# Substitutions in an antibody Fv against a Flavobacterium DUF4348 protein

The target is a DUF4348 domain-containing protein from Flavobacterium: MKKYFLMFFVLIASLSSASYAQNTKTTVEDFNIFFDKFNSDSKFQVSRVIFPLKYQVNNEDFELTDYTMSKDKYKVLTLNRKSDEKYLKRTLSIKKHKATLQQRGLDNGIYVDYIFELKDNKWFLKTWIDQST

The starting Fv, numbered sequentially along each chain: VH: EVQLQESGPSLVKPSQTLSLTCSVTGDSTLFFISSWIRKFPGNKLEYMGYIRFWVVTYYHPSLKSRISITRDTSKNQHYLQLSSVTTEDTATYYCANDLIGYWGEGTLVTVSA VL: DIVLTQSPATLSVTPGDSVSLSCRASQSVSKYLHWYQQKSHESPRLLIKYASKRFSGIPSRFSGSGSGTDFTLSINSVETEDFGMYFCQQARKSPFTFGGGTKLEIK

Predicted complex (target, then binder):
């Protein structure tokens, strides 16, 4: 079905040139270091969410429905829990200004994309799209 | 490994609110869908609703005006509230995680004057 | 509401027999049809999702087929632990509905 192929094509946009990457890397937050802290420090996580948080979830008619969440109603996420890997596979795609964490169920209908955005050399959670069935 | 257990009253009077708790033990995941299903006398099953993260994405249309499903991941619990019950709400109530296929043992709730 | 009609209501077999359980929908549910098993005094468990996808940990003797309105759960060489109730459930259109069940019992 054409609708179910709204997948990010993973382009490995790496700055693998050592000389260029070293000069630019000192001013841009490393995503993996950000992501580890994001998942381990709840106050840090809240400071790195774009509020009002807009996100999408499928309704019972398979239509993506928009939701918003204010800061005072935000619930902390843990997106790197190893025990979850019994049930889902994670795929991380890091581009220059955008990172996408895909979660896909192994034998279940989990289908969620978490989208992060680089803003002022810092990473933020921008949205997620839950198409789970 | 994963176990789901329903808890709450076994007898509720008409017009009261039925409140049930589902406790999850074994493994813990942030991504499971929490749901409630009931089985009426005569083995008829009804899918009452489910919650994903913090959003209820389905309530049975006949229950929308009086059902609430919520969760507390810090306690590994999710909850069912059904207001204004009648004797027709007498059923065995199950909590479930539909993404991983585990159901609780069920708890019989009788609505009787 | 989409009505799911399961047949037969009861199926009596000897262990080792191969059987098919039918679920027929009153209108198309595409592939959004799931199968559950409930043994006596046990919790229900998911067997098959999306008509044909066997859930994790379910023995390969269970298989599902069909789309649209006609669906089949097949058990190849029934084992003694397979006796119990089998339900189909559609998740295509609200309200989500269950079939009336098929009881699989020892002959």
């Amino acid at each position: 079905m054409k609708k179910y192929f709204l997948m990010f094509f993973v382009l490995i946009a790496s700055l693998s040139s050592a000389s260029y990457a070293q000069n630019t890397k000192t001013t841009v937050e490393d995503f993996n270091i950000f992501f580890d802290k994001f998942n381990s420090d709840s106050k840090f996580q809240v400071s790195r969410v774009i509020f009002p948080l807009k996100y999408q979830v499928n309704n019972e008619d398979f239509e993506l429905t928009d939701y918003t969440m204010s800061k005072d109603k935000y619930k902390v996420l843990t997106l790197n829990r190893k025990s979850d890997e019994k049930y889902l596979k994670r795929t991380l795609s890091i581009k220059k200004h955008k990172a996408t964490l895909q979660q896909r169920g192994l034998d279940n209908g989990i289908y969620v994309d978490y989208i992060f955005e680089l803003k002022d050399n810092k990473w933020f959670l921008k949205t997620w799209i839950d198409q789970s069935t | 490994e994963v176990q789901l257990q329903e808890s709450g009253p076994s007898l509720v009077k008409p017009s009261q609110t039925l409140s049930l708790t589902c406790s999850v033990t074994g493994d813990s995941t942030l991504f499971f869908i929490s749901s409630w299903i009931r089985k009426f006398p005569g083995n008829k099953l009804e899918y009452m609703g489910y919650i994903r993260f913090w959003v209820v994405t389905y309530y049975h249309p006949s229950l929308k005006s009086r059902i609430s499903i919520t969760r507390d991941t810090s306690k590994n619990q999710h909850y069912l509230q059904l207001s204004s019950v009648t004797t027709e709400d007498t059923a065995t109530y199950y909590c479930a995680n539909d993404l991983i296929g585990y159901w609780g043992e069920g708890t019989l709730v009788t609505v009787s004057a | 509401d989409i009505v799911l009609t399961q047949s037969p209501a009861t199926l009596s077999v000897t262990p080792g027999d191969s059987v098919s359980l039918s679920c027929r929908a009153s209108q198309s549910v595409s592939k959004y049809l799931h199968w559950y098993q409930q043994k006596s005094h046990e919790s229900p468990r998911l067997l098959i999702k999306y008509a044909s996808k066997r859930f994790s940990g379910i023995p390969s003797r269970f298989s599902g087929s069909g789309s649209g309105t006609d669906f089949t759960l097949s058990i190849n060489s029934v084992e003694t632990e397979d006796f119990g109730m089998y339900f189909c459930q559609q998740a295509r259109k609200s309200p989500f509905t269950f079939g009336g069940g098929t009881k699989l019992e020892i002959k």

Every structure and outcome here is computed by a prediction model, not measured in an assay.

## Design 1: heavy F31R and F53A

Heavy F31R with F53A leaves predicted affinity about level, so the starting Fv remains the baseline. Heavy F31 has no stable contact, while R31 sits near the similarly charged target R81. Heavy F53 rests against target D130, whereas A53 only grazes target V57. The pose shifts, which may absorb these apparent costs.

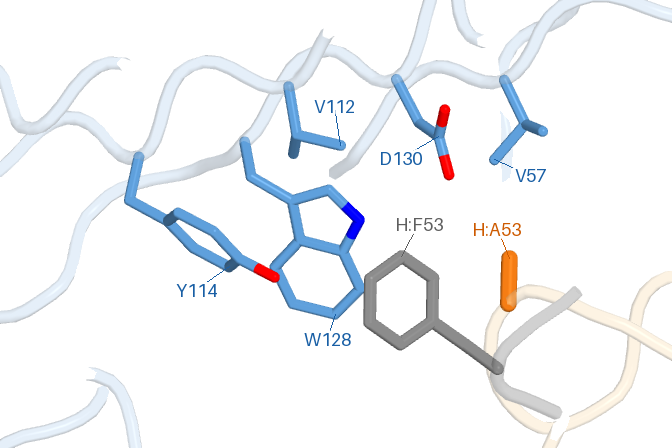
Heavy F53A, with the old side chain gray, the new one orange, and target residues including V57, W128 and D130 blue. In every panel, a dashed line is a polar contact in that particular model; only those that persist from model to model count as bonds in the text.

## Design 2: heavy T29M and I100A

Heavy T29M plus I100A ranks lower. Methionine keeps threonine's contact with target Y87, but alanine loses isoleucine's faint one. Heavy D27 also loses its hydrogen bond to that tyrosine, and new packing there by heavy F32 apparently fails to compensate.

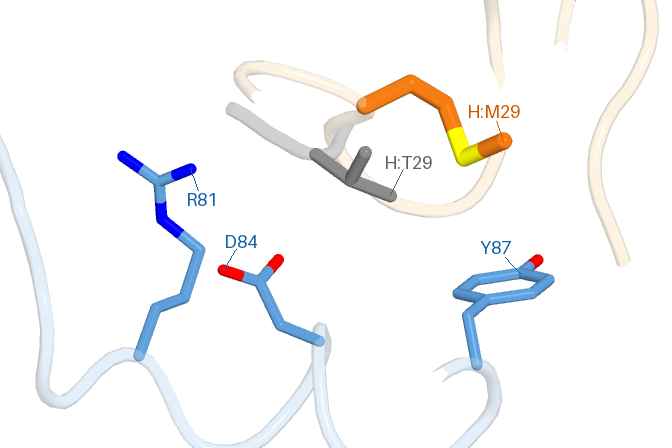
Heavy T29M beside target R81, D84 and Y87.

## Design 3: heavy S28F and R52K

Heavy S28F with R52K comes out ahead in the prediction and becomes the baseline. Serine only skims target R81, S83 and D84, while phenylalanine brings a ring against target Y87.

Heavy R52 forms a salt bridge with target D130 and a hydrogen bond to the target S132 backbone. Lysine instead lies against target V57 and bonds to the target N58 backbone. Nearby, heavy F53 gains target W128, and heavy W54 gains target Y74 and a bond to the target K73 backbone. Added aromatic packing plausibly helps, though neither substitution is isolated.

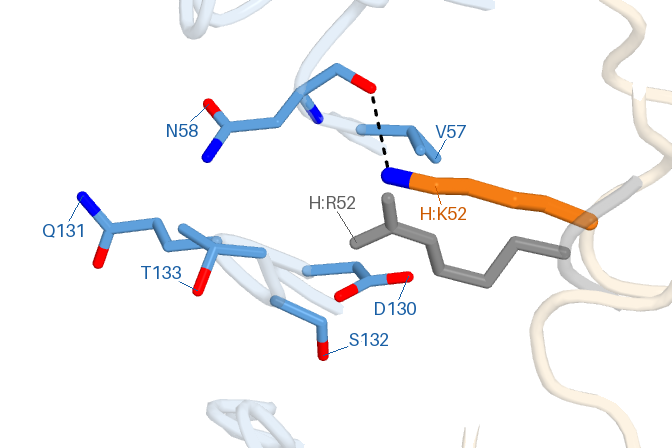
Heavy R52K among target V57, N58, D130 and S132.

## Design 4: heavy K52S and W54A

Predicted affinity falls sharply with heavy K52S and W54A. No reliable pose emerges, so only the old contacts offer clues. Heavy W54 nestles among target M69, Y74, K75, L77 and W128, a largely nonpolar surface that alanine probably cannot cover. Shortening heavy K52, which meets target V57 and N58, may also contribute.

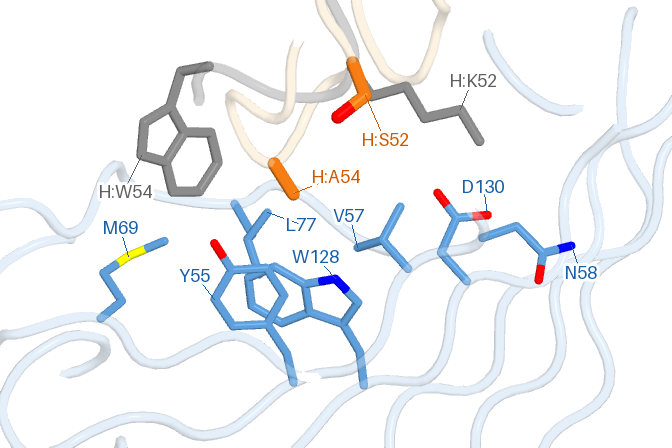
Heavy W54A and K52S laid onto the baseline pose, near target V57, N58, M69, L77 and W128.

## Design 5: heavy F28E and L99W

Heavy F28E with L99W is strongly disfavored by the calculation. Glutamate trades ring packing on target Y87 for a bond from its own backbone to target R81. Tryptophan loses leucine's contact with target I110 and merely brushes target N108, G109 and T133. Lost nonpolar contact is a likely cause, alongside hydrogen bonds lost by heavy K52 and W54.

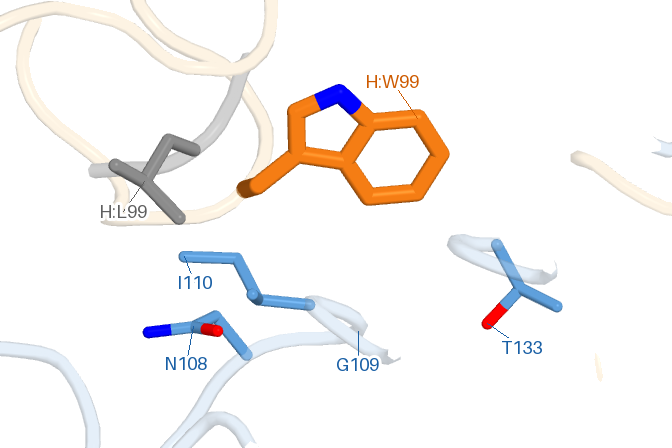
Heavy L99W near target N108, G109, I110 and T133.

## Design 6: heavy T29V and V56T

Heavy T29V and V56T come out behind in the prediction. Heavy position 29, previously just reaching target R81, now bonds through its backbone to target D84. Heavy V56 sits against target V57 and Y67, but the similarly shaped threonine holds neither, suggesting that this patch prefers a nonpolar partner.

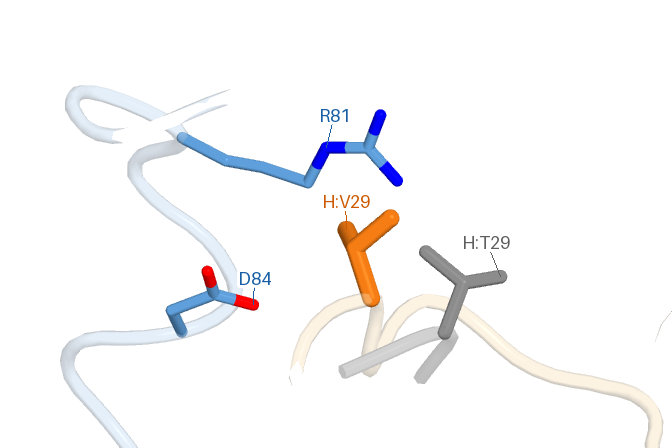
Heavy T29V with target R81 and D84.

## Design 7: light Y32G and S56N

Together, light Y32G and S56N are predicted to weaken binding. Glycine removes the ring that meets target F62, and asparagine makes less contact with target D107 than serine does. Either loss could explain the result.

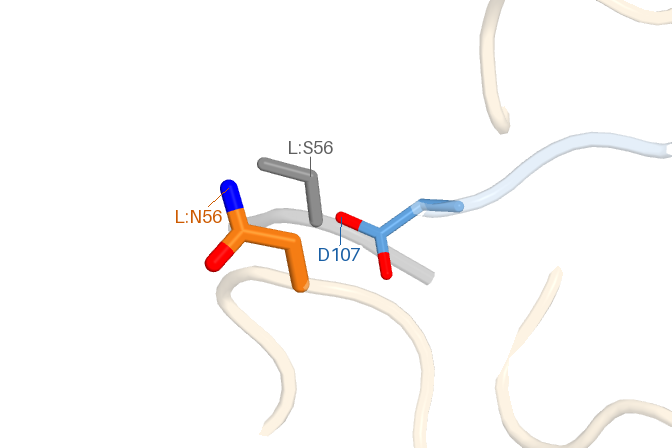
Light S56N next to target D107.

## Design 8: heavy F53H and light Y32F

The calculation disfavors heavy F53H with light Y32F. Histidine stays against target D130 and adds a hydrogen bond to it, but gives up target W128. Light F32 preserves tyrosine's packing with target F62. The more polar ring at heavy position 53 is therefore the likelier cause, although it is not tested alone.

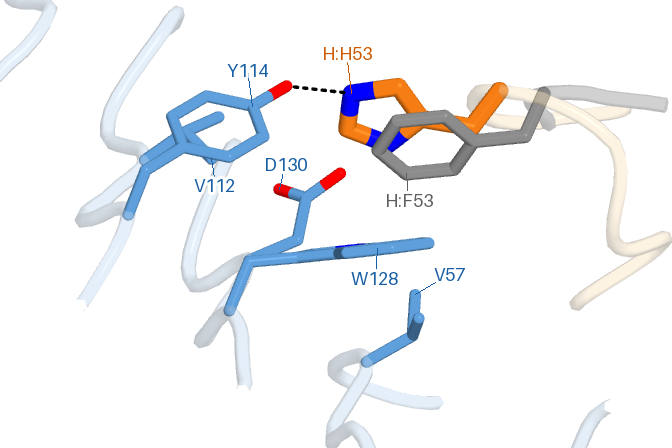
Heavy F53H amid target V57, Y114, W128 and D130.

## Design 9: heavy K52N and Y58K

With heavy K52N and Y58K, the design ranks far lower. Asparagine loses lysine's bond to the target N58 backbone and scarcely reaches target V57. Heavy Y58 leans on target E60, which the new lysine hardly meets despite its opposite charge. Heavy F53 also leaves target W128 and D130, suggesting a wider disturbance of CDR-H2.

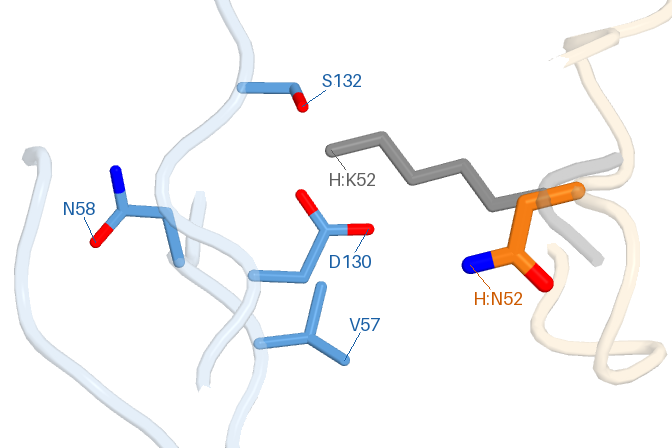
Heavy K52N with target V57, N58, D130 and S132.

## Design 10: heavy F28S and L99F

Heavy F28S plus L99F lowers predicted affinity. Returning to serine removes the ring contact with target Y87. Heavy F99 keeps leucine's contact with target I110 and adds target N108 and S132, but heavy F53 loses target W128 and D130. The losses seem to outweigh the local gain.

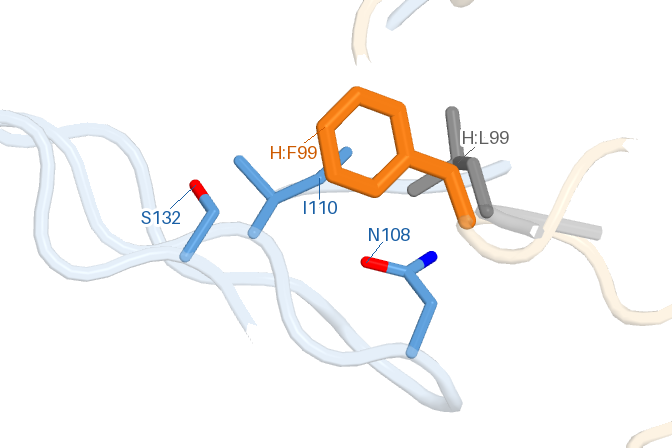
Heavy L99F beside target N108, I110 and S132.

## Design 11: heavy D27E and light S94E

Heavy D27E with light S94E comes out far behind in the prediction, without a trustworthy pose. In the baseline, heavy D27 grazes target S83 and K86, and light S94 grazes target E60 and D61. A glutamate beside those two acids might be repelled, but no modelled contact confirms this.

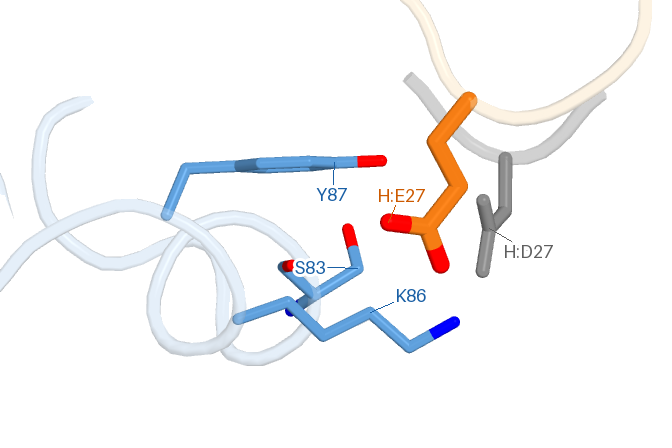
Heavy D27E with target S83, K86 and Y87.

## Design 12: heavy F31Y and I33R

Predicted affinity rises with heavy F31Y and I33R, and both join the baseline. Tyrosine retains phenylalanine's packing against target L77 and adds a hydrogen bond to the target T78 backbone. Arginine, like isoleucine, only brushes target T133.

Elsewhere, heavy Y102 engages target Y87 and heavy K52 gains a salt bridge to target D130, while heavy K52 and W54 lose bonds to the target backbone. Adding a hydroxyl while keeping the ring plausibly helps, but the credit belongs to the pair.

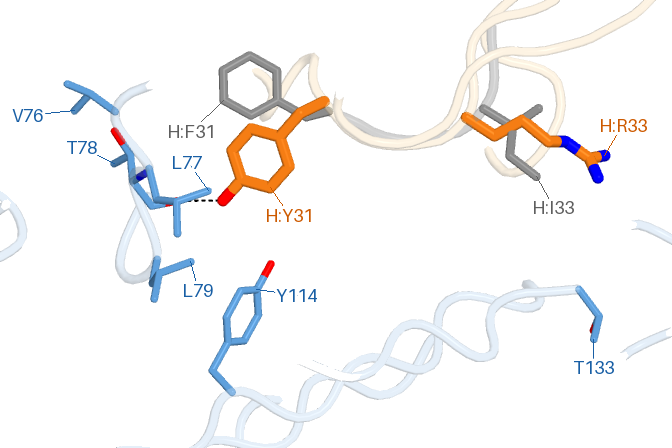
Heavy F31Y and I33R with target L77, T78, Y114 and T133.

## Design 13: heavy I100L and light R92P

Heavy I100L and light R92P are predicted to weaken binding greatly. Leucine keeps isoleucine's contact with target Y87 and adds target N108 and I110. Proline, like arginine, rests on target F62. These contacts do not explain the drop, though proline might strain the CDR-L3 backbone.

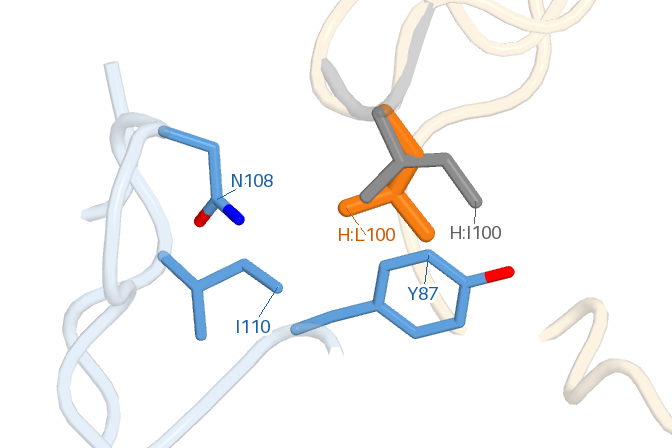
Heavy I100L near target Y87, N108 and I110.

## Design 14: heavy F28L and Y50F

Heavy F28L with Y50F ranks about even, leaving the baseline unchanged. Leucine only skims target D84 and Y87, where phenylalanine packs. Removing the heavy Y50 hydroxyl ends faint contacts with target N59 and E60. New contacts may compensate: heavy T29 bonds to target R81, and heavy F32 meets target D84.

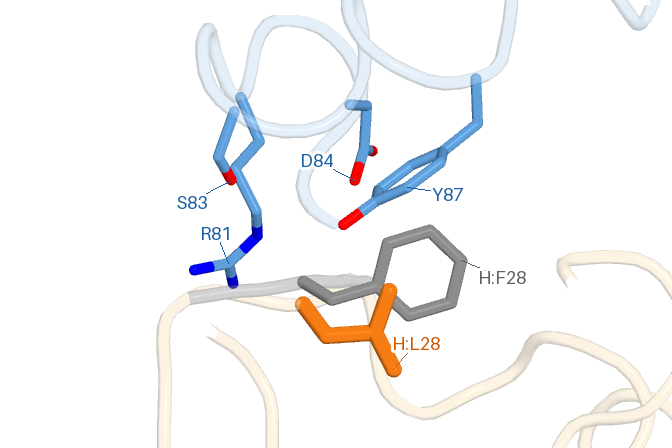
Heavy F28L among target R81, S83, D84 and Y87.

## Design 15: heavy L99I and light A91L

The calculation favors heavy L99I with light A91L, making this the baseline. Heavy L99 sits only loosely near target G109 and I110 in the preceding baseline, while isoleucine settles against both, perhaps because its branching fits better. Light position 91 remains marginal to target F62. Hydrogen bonds to the target backbone also appear, from heavy R33 to target T133 and from light K49 to target D107.

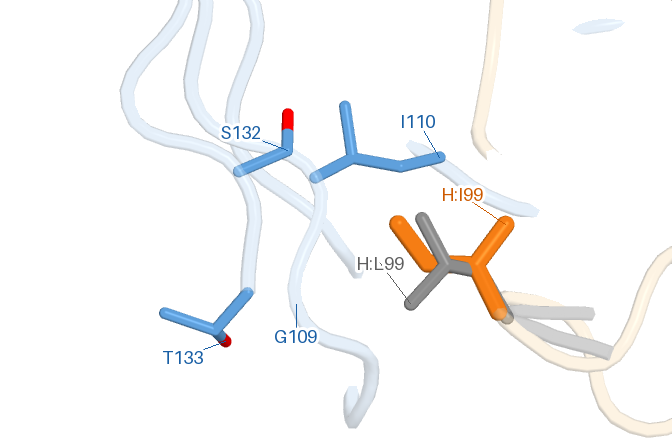
Heavy L99I beside target G109, I110, S132 and T133.

## Design 16: heavy K52V and light S94G

Heavy K52V and light S94G are predicted to strengthen binding, and both are kept. Valine preserves packing with target V57 while surrendering lysine's salt bridge to target D130 and bonds to target N58 and S132.

Light S94 rests against target E60, whereas glycine bonds through its backbone to that residue's backbone and to target D61, possibly aided by its flexibility. Heavy F53 gains target V57 and L77 as heavy V55 loses target V57 and Y67. In this combination, the salt bridge appears dispensable.

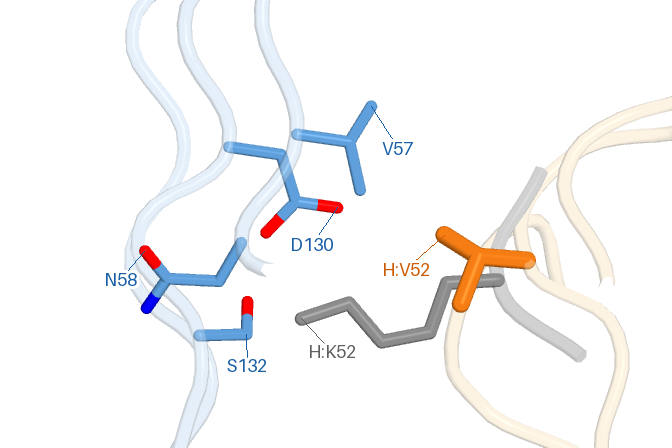
Heavy K52V near target V57, N58, D130 and S132.

## The resulting Fv

Design 16 is the best overall and ranks far higher than the start, with a confidently predicted interface. It carries heavy S28F, F31Y, I33R, R52V (by way of lysine) and L99I, plus light A91L and S94G.

Its sequence: VH: EVQLQESGPSLVKPSQTLSLTCSVTGDFTLYFRSSWIRKFPGNKLEYMGYIVFWVVTYYHPSLKSRISITRDTSKNQHYLQLSSVTTEDTATYYCANDIIGYWGEGTLVTVSA VL: DIVLTQSPATLSVTPGDSVSLSCRASQSVSKYLHWYQQKSHESPRLLIKYASKRFSGIPSRFSGSGSGTDFTLSINSVETEDFGMYFCQQLRKGPFTFGGGTKLEIK

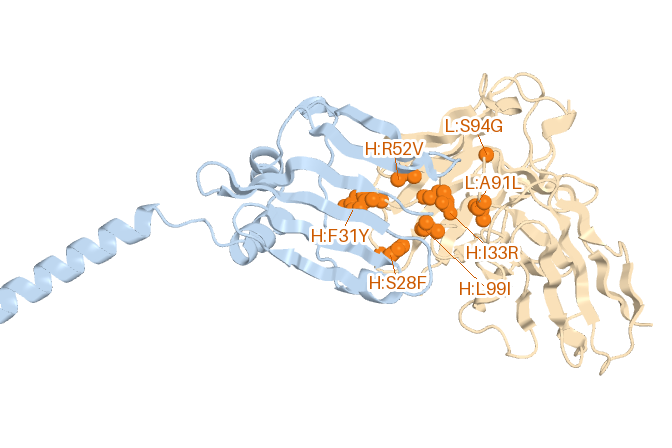
The whole final complex, with the target pale blue, the binder pale orange and side chains that differ from the start as orange spheres.

## What this target wants from a binder

The predictions favor aromatic and aliphatic packing supported by backbone hydrogen bonds. Because all substitutions come in pairs, preferences at single positions are inferences.

In CDR-H2, they favor heavy W54 and F53 on the surface around target L77 and W128, nonpolar heavy V52 and V56 against target V57, and heavy Y58 against target E60. In CDR-H1, heavy F28 suits target Y87, although leucine is tolerated. Heavy Y31 combines packing with a hydrogen bond, and heavy F32 covers target L88, I110 and V112.

In CDR-H3, isoleucine is favored at heavy position 99, beside target G109 and I110, and at heavy position 100, beside target Y87. The light chain contributes Y32 against target F62, and G94, whose backbone meets target E60 and D61.

The calculation disfavors designs that strip the ring from heavy W54, heavy Y58 or light Y32, put small polar residues at heavy positions 28, 52 or 56, or place an aromatic at heavy position 99. It also disfavors those with proline at light position 92 or glutamate at light position 94. An added hydrogen bond or complementary charge is no guarantee of higher predicted affinity, particularly when packing is lost.